The starting design was an 86-residue minibinder directed at a GST C-terminal domain-containing protein from Bilateria.

Target sequence: MMIVMLRFVWVHLLGAALEATVSKTAGKYCVGDEVTIADACLVPQVYNANRFKIDMSQFPTLSRVSTALESLPAFKAAHPSCQPDTPPELREAN

Starting design: MSREEKIQLLVNIRDRIFRKAAESRPEVTDEILQMLRDENKRSFEGMSDKEINALYKIVEKEVGAEELEPKTTLYFLLMVGAMMSN

Backbone model:
């Protein structure tokens, strides 16, 4: 009960924070016009929001980017159960 | 920084972001925000040292800033969400 309520509020607040942020960074995708690890992480978050019946129309930038990503072959194969283990940006470069 | 110090930093950062998002949502009371903070702390405590270190790496250059840069905020929020979903 309490955990389910907190998850609903958590997903809603996360969506609001992400929308405000992504409106400043987005081009075609989450950060500019090229796919980044942010896009790979966004898809499971949108899936989770839909599970909680969150009205995504309140998050227009996230909705647009999510829709654009859904058409890409890589994201058709990236069902929520198949997430990457370590994002490239978190690995030591060089 | 110790693991516990990194966790406390990450908790504070996420709490600050959520409290700002809640400013326009009067139904999200301070009590609810405190409960979310406590749940987030438990979630970080359940992560591996590698996961905690990865999250810390995302924010480490902006520790002490009142607000994270937009790209840093985005990567942090999305990466936390990905790690908690596993």

The interface was largely hydrophobic. Binder helices 1 and 2 and the loop between them covered a helical stretch of the target that included L6, W10, L13 and A17. Binder helix 4 laid L74, Y75, L77 and L78 across a surface that included target L18, C30, V31, I37, A38 and L42, and the backbone of binder G81 hydrogen-bonded to target Q45. All structures and binding outcomes here are predictions, with no measurements behind them.

## Design 1

I58->V, in helix 3, left predicted affinity essentially unchanged. Neither side chain held a lasting contact with the target, so removing a methyl group probably mattered little. The starting design remained the current lead.

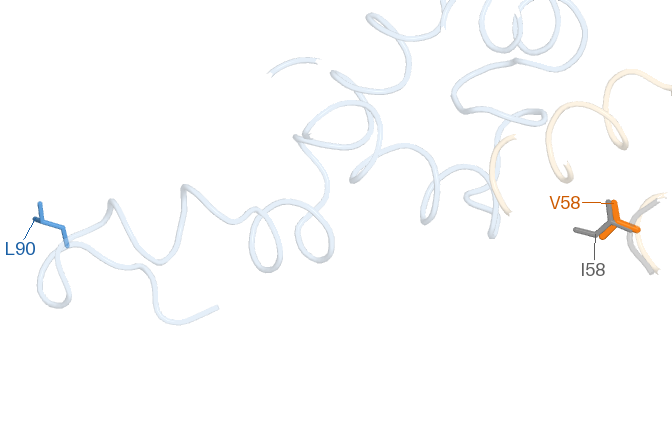
I58->V near target L90, with the old side chain in gray, the new one in orange and the target in blue. Throughout, dashed lines are the polar contacts of just the one model drawn; the description keeps to bonds found in a majority of the models.

## Design 2

Y75->Q, in helix 4, was predicted to diminish binding and was dropped. The tyrosine had rested against target V31, I37 and A38, whereas glutamine only grazed I37. A flexible, polar amide probably covered this nonpolar patch less well than a broad ring.

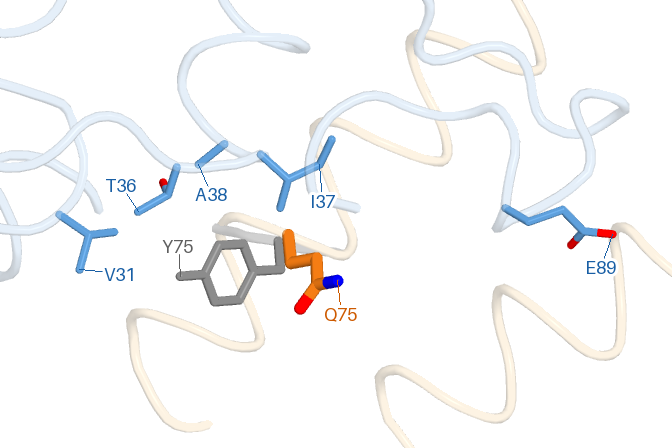
Y75->Q with target V31, I37 and A38.

## Design 3

With L74->Y, also in helix 4, predicted affinity decreased sharply, and the edit was discarded. Leucine had fitted against target C30 and A38. Tyrosine kept A38 and reached T21, T25 and V31 but lost C30, while binder K71 lost target V31. The ring may have been too bulky for the site.

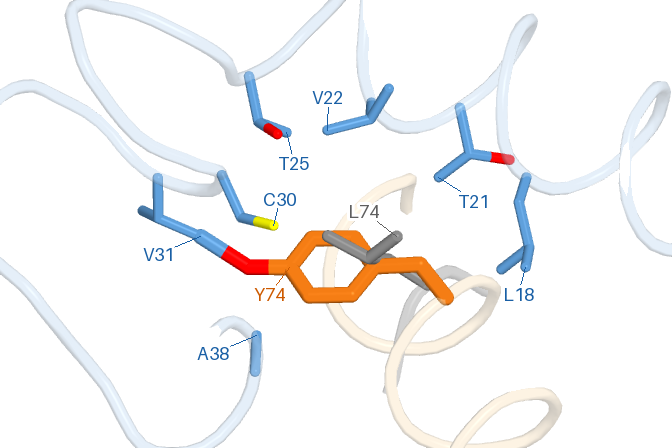
L74->Y among target T21, T25, C30, V31 and A38.

## Design 4

L36->M, in helix 2, made no appreciable difference to predicted binding and was not kept. Methionine preserved the leucine's contacts with target L6 and W10 and added L13, although binder M35 lost target L6. Either nonpolar side chain seemed adequate.

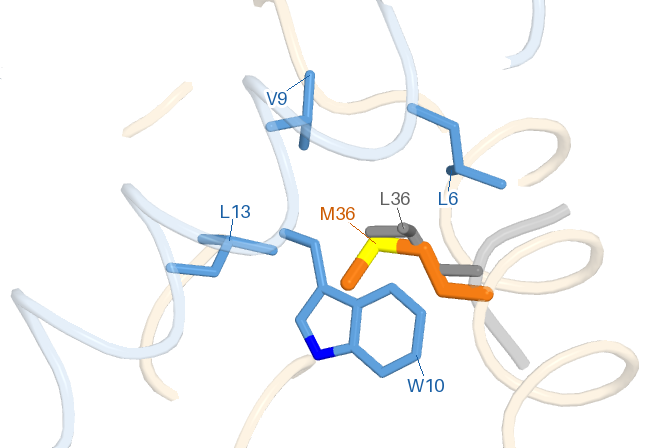
L36->M beside target L6, W10 and L13.

## Design 5

Predicted affinity held level with R25->Y, in the loop after helix 1. Arginine had brushed target H12, L13, A16 and Q58. Tyrosine lay against the first three and hydrogen-bonded to H12, but binder V28 lost target L13, possibly offsetting the gain. The current lead stood.

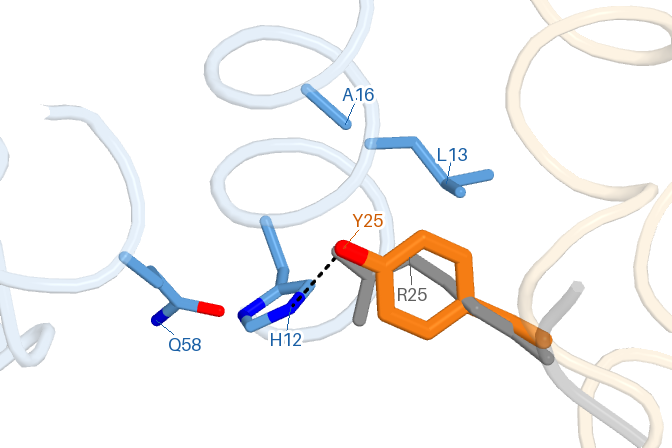
R25->Y with target H12, L13, A16 and Q58.

## Design 6

K57->R, in helix 3, was neutral for predicted binding and was left behind. It exchanged one positive side chain for another, and neither engaged the target consistently.

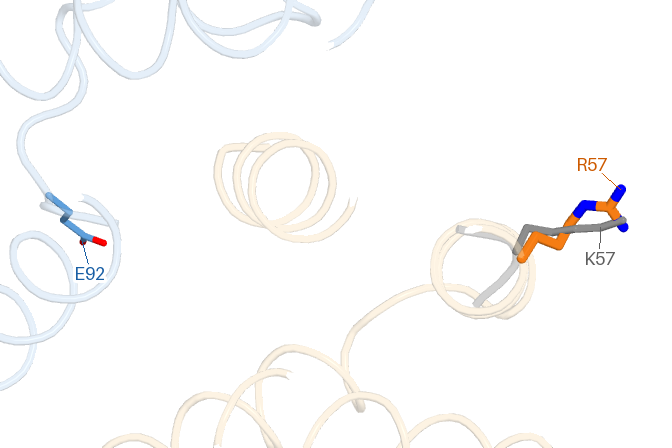
K57->R near target E92.

## Design 7

After A22->S, in helix 1, predicted affinity stayed about the same. Serine, like alanine, only skimmed target L13, and its hydroxyl found no hydrogen-bond partner on the target. Alanine was retained.

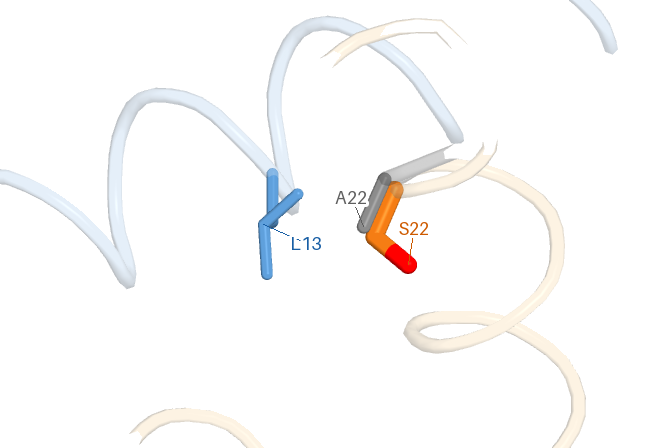
A22->S beside target L13.

## Design 8

A22->L neither boosted nor diminished predicted binding. The longer side chain made firmer contact with target L13 and reached A16, but binder V28 lost target V9 and L13. Contact appeared to be redistributed without net benefit, and the current lead was unchanged.

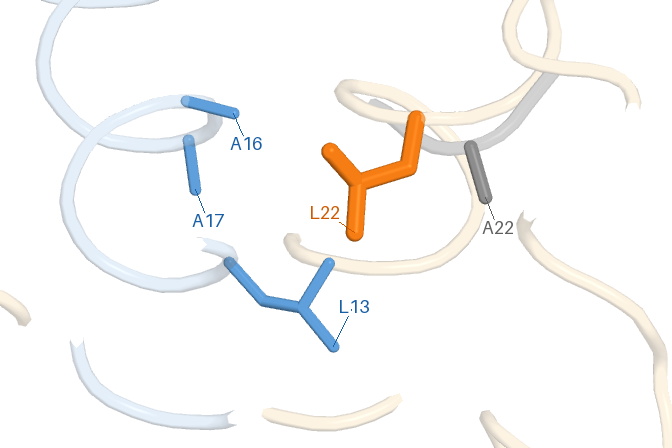
A22->L with target L13, A16 and A17, the old binder superposed on the new pose.

## Design 9

L74->F was predicted to diminish binding greatly and was set aside. Phenylalanine kept the leucine's contacts with target C30 and A38 and added L18, T21 and V22, while binder R14 lost target W10. Because both aromatic replacements fared badly, ring size or shape was a likelier cause than the tyrosine hydroxyl. Touching more residues did not imply a better fit.

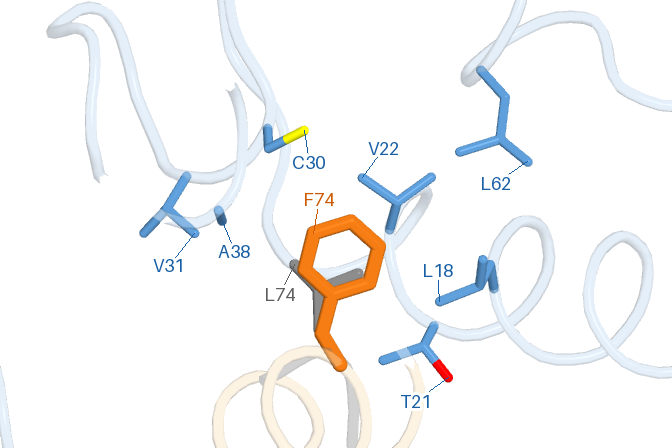
L74->F among target L18, T21, V22, C30 and A38.

## Design 10

F18->T, in helix 1, had little effect on predicted affinity and was not adopted. Phenylalanine had spanned target W10, L13 and L14; the smaller threonine kept only W10. New contacts elsewhere, including a backbone hydrogen bond from binder L78 to target Q45, may have compensated.

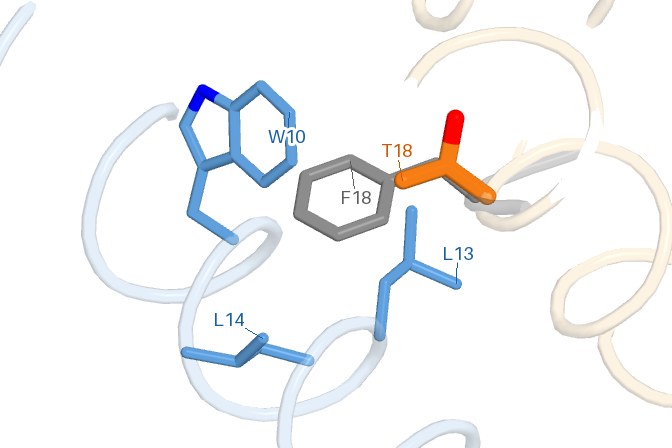
F18->T with target W10, L13 and L14.

## Design 11

Predicted binding was similarly unmoved by K57->L. Unlike the lysine, leucine settled against target L90, but this nonpolar contact apparently contributed little. Lysine stayed in the current lead.

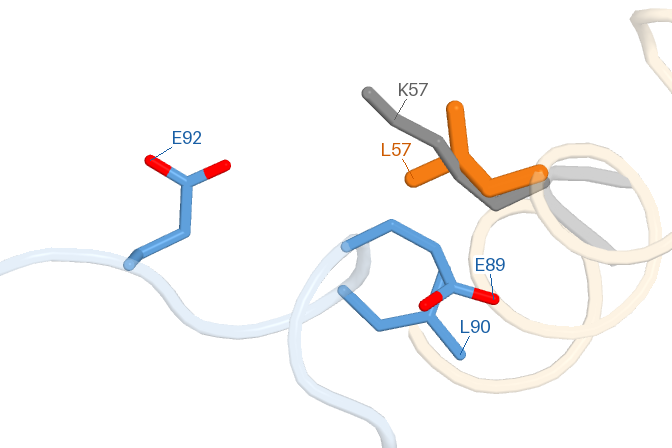
K57->L near target E89, L90 and E92.

## Design 12

I32->Q, in helix 2, brought no real change in predicted affinity and was not carried forward. Both residues lay at the fringe of target L6 and V9, which may explain why a polar side chain was tolerated. Binder R14 and M84 both lost target W10 without evident cost.

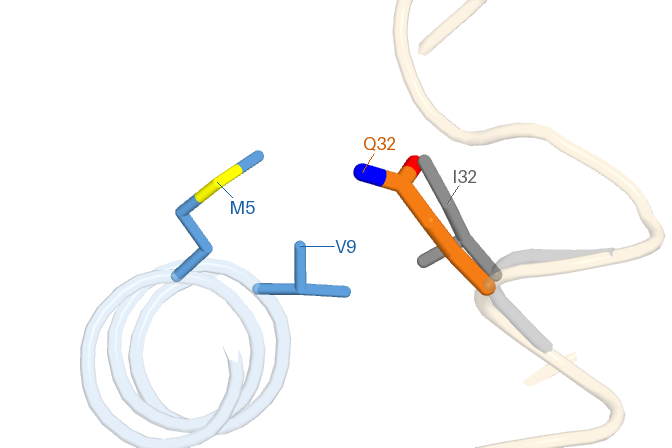
I32->Q near target M5 and V9.

## Design 13

Predicted affinity decreased with Y75->N, so tyrosine was retained. The short amide made no persistent contact with the target, giving up the ring's hold on V31, I37 and A38. As with glutamine, the loss suggested that this patch needed a large, mostly nonpolar partner.

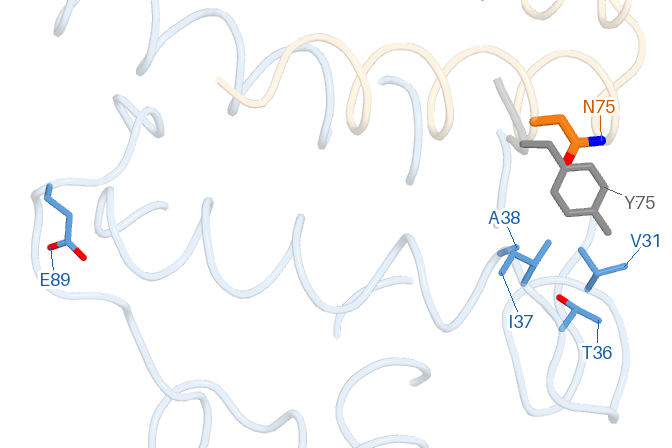
Y75->N with target V31, I37 and A38.

## Design 14

L77->I, in helix 4, was predicted to boost binding, and this design became the current lead. Isoleucine kept the leucine's contacts with target A17 and L18 but released L14. Binder R14 moved from target W10 to L14, while binder A21 gained target L13 and binder N40 gained target W10. Branching closer to the backbone may have let the neighboring helices settle more favorably.

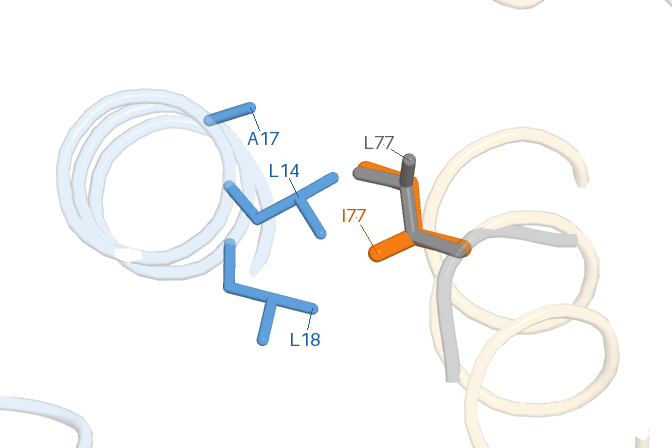
L77->I beside target L14, A17 and L18.

## Design 15

A22->L, now made on the lead carrying I77, was predicted to diminish binding and was dropped. Leucine again reached target L13 and A16, and binder V28 again lost target V9. This time the recently gained contacts of binder R14 with target L14 and binder A21 with target L13 also disappeared. An edit that had been neutral may thus have disturbed the arrangement that came with I77.

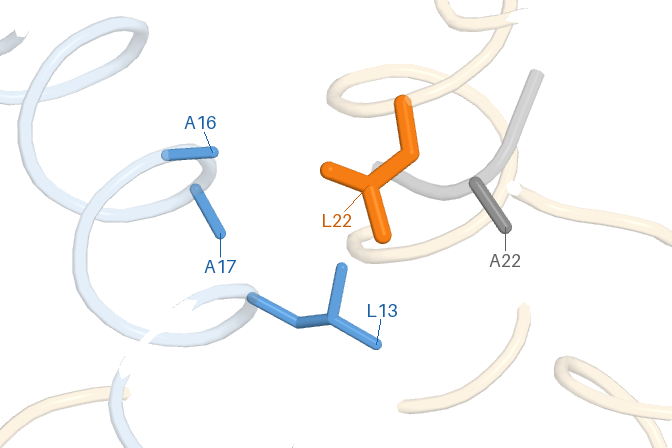
A22->L with target L13, A16 and A17.

## Design 16

S24->G, in the loop after helix 1, left predicted affinity where it was. Neither residue made sustained contact with the target, and although binder R25 gained target L13, the more flexible loop offered no evident advantage. Serine was kept.

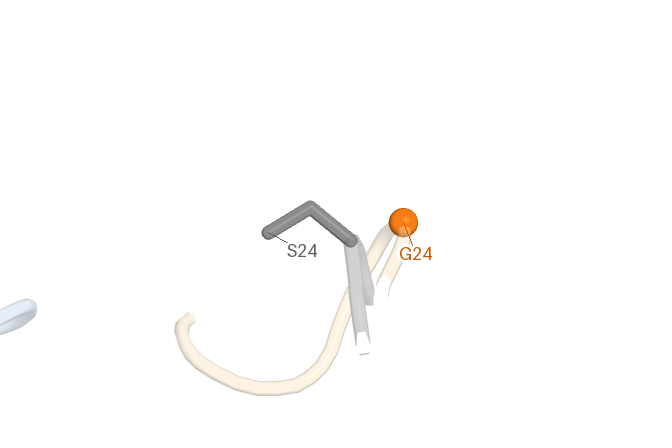
L77->I's neighbor region is not drawn in this close-up of S24->G, as no target residue lies close enough.

## Design 17

With L33->W, in helix 2, predicted binding was about equal to that of the current lead, which stayed in place. Tryptophan leaned on target L13, which leucine had only brushed. The same contacts of binder R14, A21 and V28 were lost as in design 15, so those losses alone could not explain that earlier decrease.

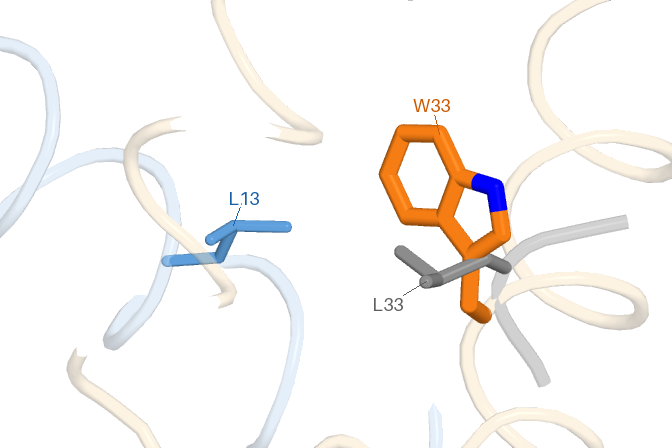
L33->W beside target L13.

## Design 18

G81->A, in helix 4, increased predicted affinity and was added to the current lead. Glycine had only marginal contact with target Q45 in that lead, whereas the alanine methyl group sat against it. Binder R25 gained a hydrogen bond to target H12, and binder F18 lost target W10 and L14. Alanine may have filled a small gap while also stabilizing the helix, which it generally favors more than glycine does.

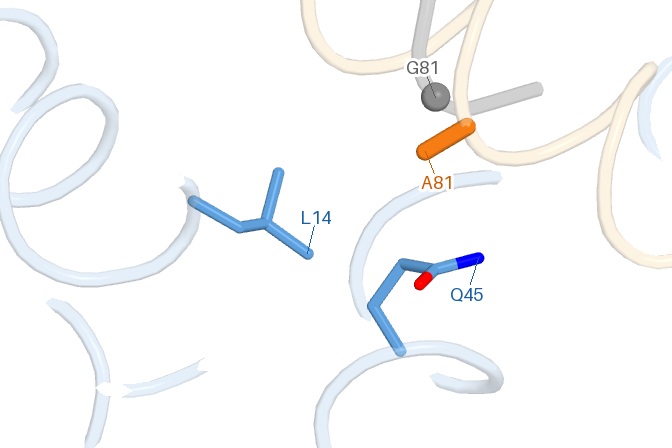
G81->A with target L14 and Q45.

## The resulting design

The best design carried L77->I/G81->A and was predicted to bind far more strongly than the start.

Final design: MSREEKIQLLVNIRDRIFRKAAESRPEVTDEILQMLRDENKRSFEGMSDKEINALYKIVEKEVGAEELEPKTTLYFILMVAAMMSN

Its interface was modelled with confidence and differed from the starting one. The loop after binder helix 1 met target F8 and H12, target W10 was no longer a main contact, and binder M79, A82 and M83 lay against the target loop from C82 to P84.

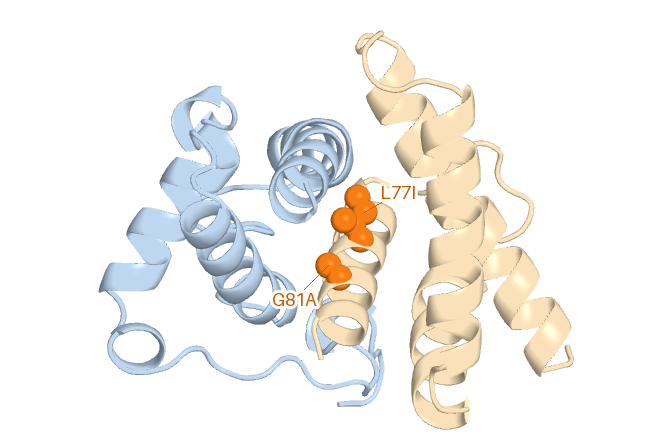
The final complex, with the target in pale blue, the binder in pale orange and the side chains that differ from the start as orange spheres.

## What the predictions favored

The predictions favored a closely fitted, nonpolar face on binder helix 4. Position 74 did best with leucine against target C30 and A38, and position 75 with tyrosine over target I37 and A38. Isoleucine was preferred at position 77, against target A17 and L18, and alanine at position 81, against target Q45. Binder L78 contacted target L18, A38, C41 and L42 in both the starting and final designs, although it was never varied.

Outside that helix, the tested edits at binder positions 18, 24, 25, 32, 33, 36, 57 and 58 made little predicted difference, even when they added contacts. The changes to avoid were aromatic rings at position 74, polar amides at position 75 and, once I77 was present, leucine at position 22.